# Tuning an antibody against a peptidoglycan binding-like domain

The target was a peptidoglycan binding-like domain-containing protein from Streptomyces, possibly a single domain of it. The site comprised a helical stretch and nearby loops.

Target sequence: MTELQERLLRIPDVYRDGSTSGSYDPTLTAAVARFQLWYGIRGDETGVYGNDTRLALESRTAPGAG

Starting antibody Fv: VH: EVQLVQSGAEVKKPGDSLKISCKGSGYTFTSAFIGWVRQKPGKGLEWMGIIQPHDGLTRYSPSSLGQVSISVDKSISTAYLQWSSLKASDTAMYYCARYGVKLKGGGGLGALRYWGQGTLVTVSS VL: QSVLTQPPSVSAAPGQKVTISCSGSNSNIGLDYVSWYQQLPETAPKLLIYEDSKRASGIPDRFSGSKSGTSATLGITGLQTGDEADYYCGTFDSSIKAGVFGTGTKVTVL

Predicted complex (target, then binder):
């Protein structure tokens, strides 16, 4: 949970007012949906951190990704 | 059933302000993005901008940025498109539309699934 | 403004097939899913196809979508007079983080 939140905070303009609380609250749901929309992740349920969303997020926040 | 009901047609003059509305029903208003689409007379569809109602976060096309304002009032499940000073070139049909929400068995995030009926704005001297 | 290119018009007799191309770039069609919309005369647009090839609810299987590289195609078989409409492709463009539509194609049934 907090790893998701920490990684999302590193993506520009996705997790505004975000936290590392460990809670999957409506703000996090909205941020995940926003990440999915802007970065073309269409295979997971909207606002749900599924495998496609996780792989995309990990790829963009891996060491050396930028 | 998801519905988007837009405010009525407007006849305005250059320089007038205007705020048109789009009321959503039949779904949780904060669960889906709302987009605005313009269609000038005899022309095609033009994407104007998008809003996420949860926090009001917007993005505009390059041609719309600085020209219009998109907002929401979550308490009445309504999105708005607003001009501070209309131009004759703003004459067009304006649609609001809701993006899909991908749930089990479909959805289509990134596609405009439900459309309002349109609001015709006529700006003439 | 960034747009996706479509032929201005296509036509065929009832029962025939038409295809509508939608040409984009690596920043839009090449990276994201394409959707297709039908706009009947004097009406709001309606979603036909999403995620390149999936039909929206209630859309008959004579409508199909496909994508190759930076181009997408809408196919309509068994053409009917009720199919006379304008058709638009749409997607997101990652370079500007905004939606874009195609230029539109009028389908005429002869």

Numbering runs sequentially along each chain. Antibody residues are marked heavy or light, and all others belong to the target. The helical stretch displayed A33, R34, L37 and W38, while the loops supplied R16, R42 and E45.

Every structure and outcome here was computed, and none was measured. Each step was compared with the baseline, the best design up to that point.

## The R42 loop and the helix face

Following light D32->W, the antibody was predicted to bind more weakly. The aspartate had formed a salt bridge with R42, and the mutant could not be placed reliably on the target. Trading a complementary charge for a bulky ring was the likely cost.

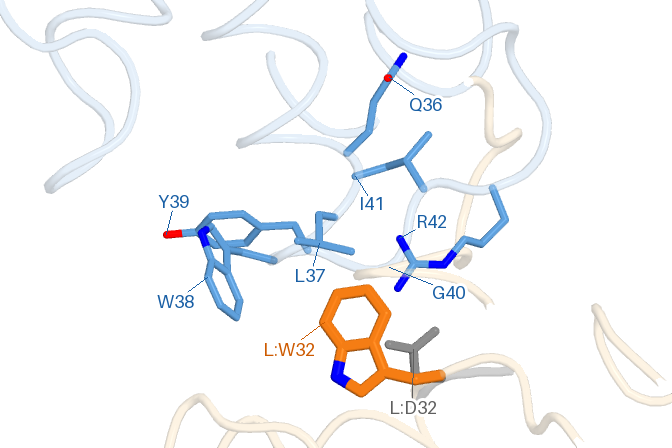
Light D32->W overlaid on the earlier pose near Y39, G40 and R42, with the old side chain gray, the new one orange and target residues blue. Here and below, any dashes link polar atoms that lie close in one sampled model; the text follows the consensus of the predictions, so the two can differ.

Heavy R59->I greatly reduced modelled engagement. The arginine had rested against W38, whereas isoleucine left the binding mode uncertain. A long, positive side chain can lie across a tryptophan ring, which a short, branched one may have failed to do.

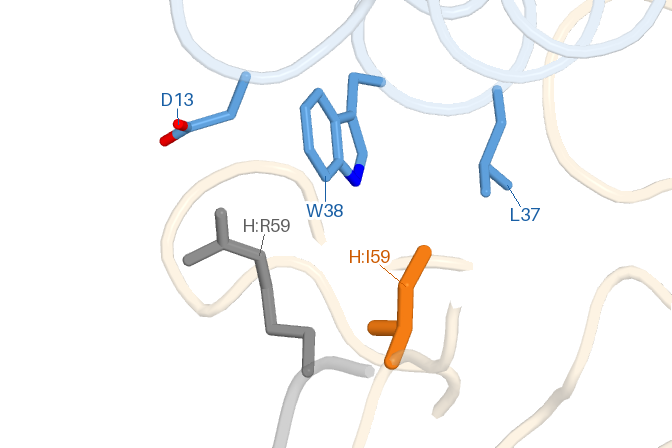
Heavy R59->I with D13, L37 and W38.

The computed effect of heavy F33->Y was strongly unfavorable. Phenylalanine had nestled against A33, R34 and L37, and no dependable complex emerged with tyrosine. Only a hydroxyl was added, suggesting little room for an extra polar group.

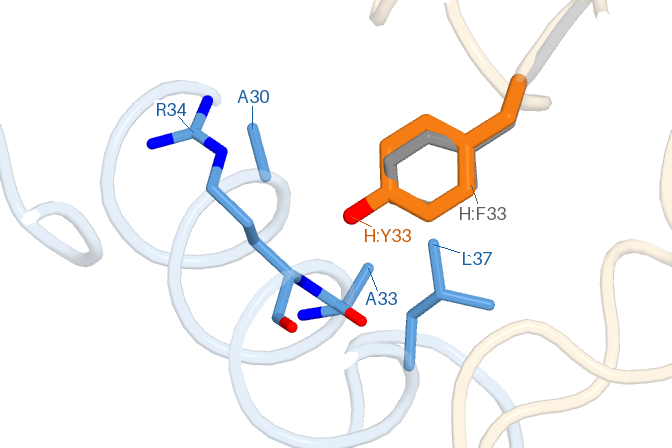
Heavy F33->Y overlaid on the earlier pose beside A30, A33, R34 and L37.

After light K97->P, the antibody was expected to bind about as strongly as before. Proline touched W38 as lysine had, and heavy Q52 gained packing against R34. The lysine's charge seemed dispensable, but the mutation was not kept.

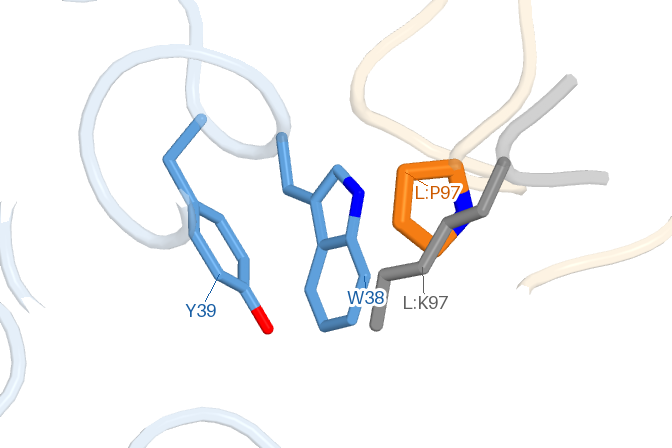
Light K97->P with W38 and Y39.

## Heavy CDR-H1 and CDR-H2 around R34 and L37

Heavy D55->M sharply lowered predicted engagement. The aspartate had made a salt bridge with R34, and the mutant had no trustworthy pose. Neutral methionine could not replace that pairing, which probably explained the loss.

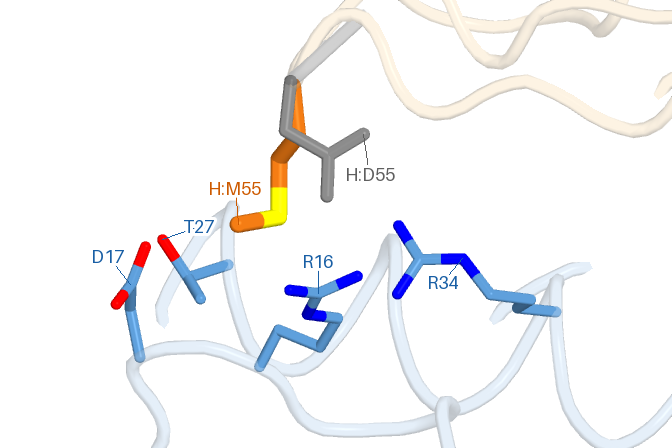
Heavy D55->M overlaid on the earlier pose near R16, T27 and R34.

Heavy F33->L was modelled as highly unfavorable. With the ring that had met A33, R34 and L37 gone, the antibody's placement became uncertain. Leucine is also hydrophobic, so shape appeared to matter as well.

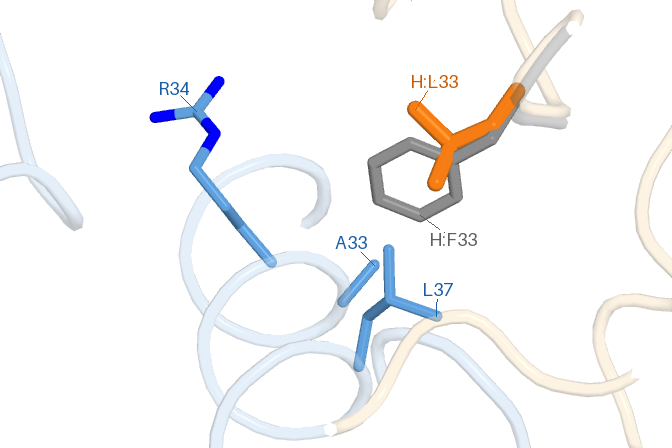
Heavy F33->L overlaid on the earlier pose beside A33, R34 and L37.

With heavy F33->S, predicted binding was far weaker, and no reliable arrangement was found. Small, polar serine presumably could not cover the surface of A33, R34 and L37 as phenylalanine had.

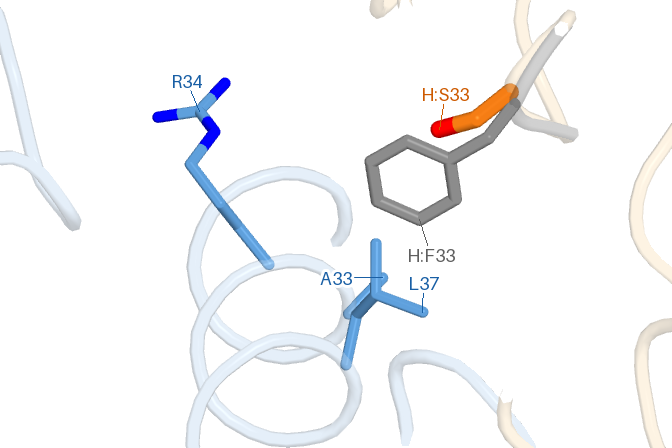
Heavy F33->S superimposed on the earlier pose, with A33, R34 and L37.

Heavy L57->Y left computed engagement comparable to the baseline. Leucine had lain against R16 and R34. Tyrosine kept R34, exchanged R16 for D13, and hydrogen-bonded to W38 and the D13 backbone. The new bonds may only have repaid the cost of displacing water, and leucine stayed.

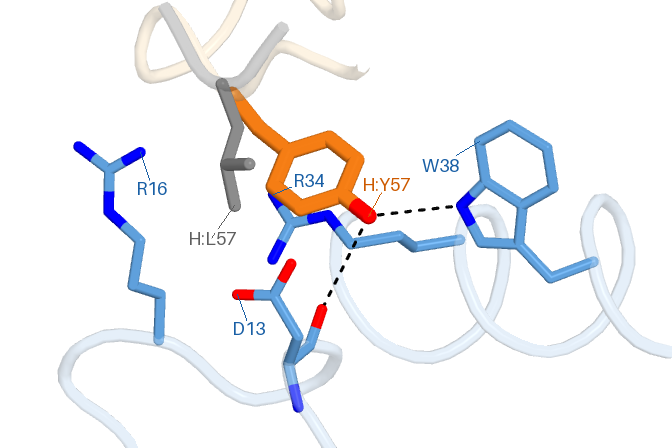
Heavy L57->Y with D13, R16, R34 and W38.

The predicted effect of heavy I50->R was severely unfavorable. Isoleucine had only grazed L37, yet arginine gave no convincing complex. A long, charged side chain was probably hard to accommodate beside this hydrophobic patch.

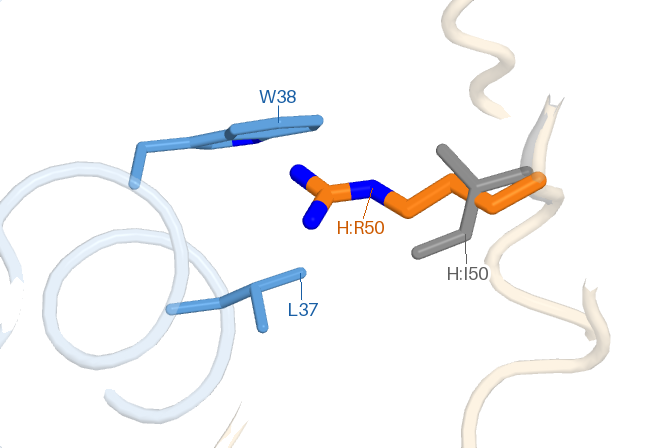
Heavy I50->R overlaid on the earlier pose near L37 and W38.

Following heavy F33->G, the antibody was expected to bind much more weakly. Glycine removed the side chain that had covered A33, R34 and L37, and the pose became doubtful. Lost packing was the simplest explanation. The starting design remained the baseline.

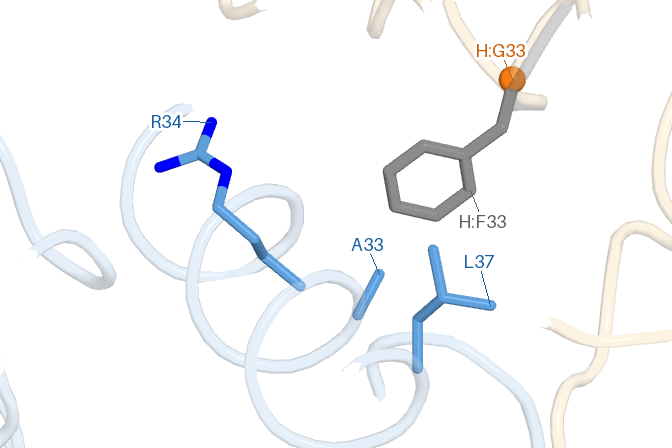
Heavy F33->G superimposed on the earlier pose, with A33, R34 and L37.

## The rim at CDR-H3 and CDR-L1

Heavy L103->K improved predicted engagement and entered the baseline. Lysine, like leucine, merely brushed E45, while heavy Q52 gained packing against R34. A positive charge may have suited the acidic D44 and E45, although no salt bridge appeared. The heavy Q52 contact had also arisen without benefit after light K97->P, so the contacts did not settle the cause.

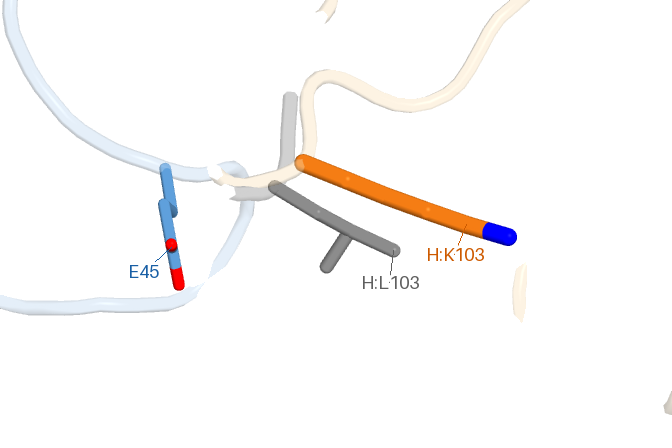
Heavy L103->K with E45.

Light I29->S had a strongly favorable computed effect and was carried forward alongside heavy L103->K. Neither isoleucine nor serine touched the target consistently, but light S94 now leaned on Y39. The gain was presumably indirect, perhaps because a smaller residue let the light chain loops settle differently.

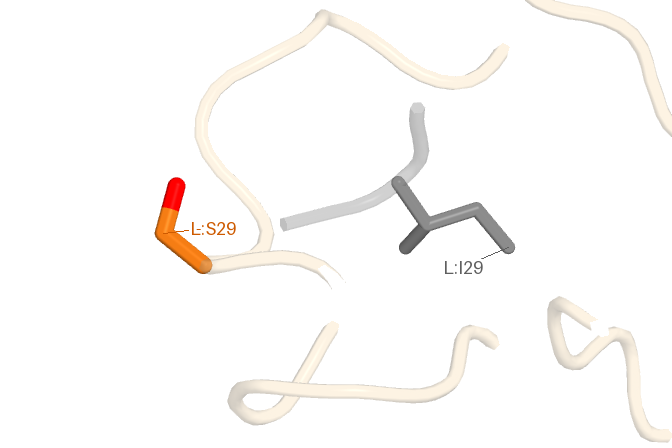
Light I29->S, with the old antibody overlaid on the new pose and no target residue near enough to draw.

## The surface around L37 and W38

After light F92->V, modelled binding was far weaker, although valine still met L37 and W38. Elsewhere, heavy I50 gained contact with W38, heavy Y99 reached L37, and heavy R59 formed a salt bridge with D13. Meanwhile, heavy Q52 lost its packing against R34, and heavy H54 lost both its hydrogen bond and its packing with T27. Removing the ring may have shifted the antibody into a poorer overall fit.

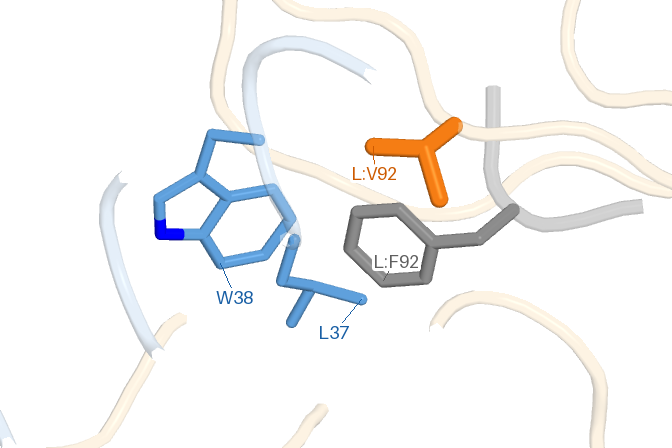
Light F92->V with L37 and W38.

Heavy L57->W reduced predicted engagement. In this baseline leucine contacted R16, R34 and W38, and tryptophan did the same, so the contacts offered no explanation. Since tyrosine had been tolerated earlier, the larger double ring may have exceeded the available space.

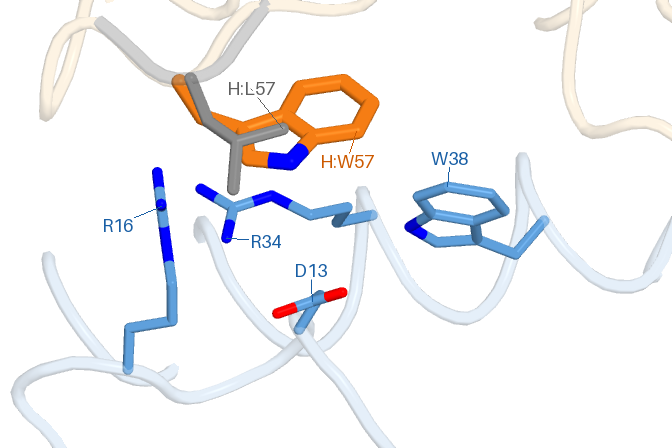
Heavy L57->W with D13, R16, R34 and W38.

The computed effect of heavy L109->P was roughly neutral, and it was not adopted. Leucine had sat against Q36 and L37, whereas proline sat against R42. One contact apparently compensated for the others.

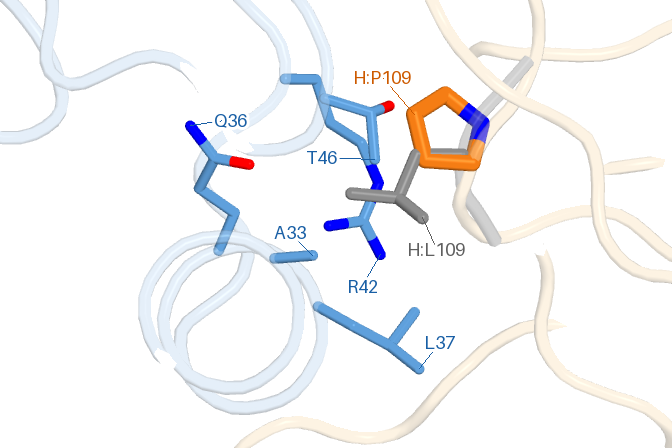
Heavy L109->P with Q36, L37, R42 and T46.

Following heavy R59->S, the antibody was predicted to bind more weakly. Serine scarcely reached W38, against which arginine had packed. Heavy K102 and light S94 gained hydrogen bonds to the backbones of R42 and W38, respectively, and light K67 no longer sat near the like-charged R42. However, heavy Q52 lost its packing with R34, as did light S94 with Y39. As with isoleucine, a shorter, uncharged side chain seemed a poor partner for W38.

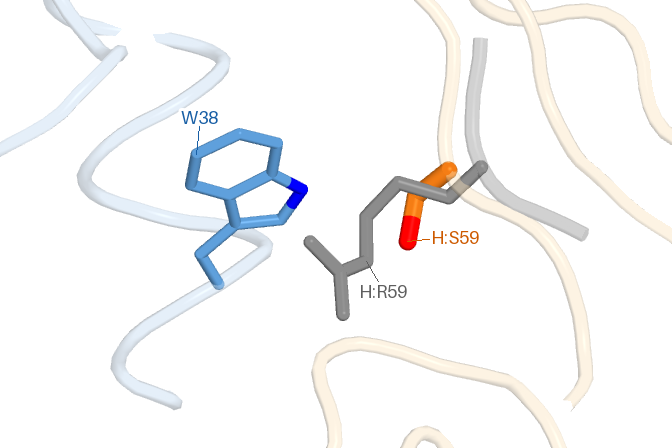
Heavy R59->S with W38.

## The whole interface

The best design carried heavy L103->K and light I29->S, and its predicted binding was far better than that of the starting antibody.

Final sequence: VH: EVQLVQSGAEVKKPGDSLKISCKGSGYTFTSAFIGWVRQKPGKGLEWMGIIQPHDGLTRYSPSSLGQVSISVDKSISTAYLQWSSLKASDTAMYYCARYGVKKKGGGGLGALRYWGQGTLVTVSS VL: QSVLTQPPSVSAAPGQKVTISCSGSNSNSGLDYVSWYQQLPETAPKLLIYEDSKRASGIPDRFSGSKSGTSATLGITGLQTGDEADYYCGTFDSSIKAGVFGTGTKVTVL

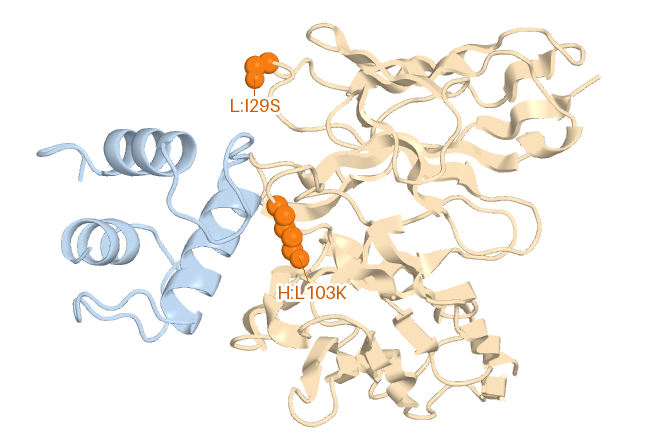
The final complex, with the target pale blue, the antibody pale orange, and the side chains from heavy L103->K and light I29->S as orange spheres.

The predictions favored phenylalanine against the helix, with heavy F33 on A33, R34 and L37, and light F92 on L37 and W38. They also favored a long, positive side chain at heavy 59 beside W38 and an acid at heavy 55, paired with R16 and R34. Aspartate was preferred to tryptophan at light 32, although light D52 supplied the salt bridge to R42 in the final model. Heavy Q52 and H54 and the backbones of heavy K102 and K104 added hydrogen bonds, but no step tested these positions.

At the rim, the predictions favored lysine at heavy 103 and small, polar serine at light 29, neither of which made substantial contact. Proline at light 97 or heavy 109 and tyrosine at heavy 57 were merely tolerated. The models argued against replacing either phenylalanine, removing the charge at heavy 55 or heavy 59, and introducing arginine at heavy 50 or tryptophan at heavy 57.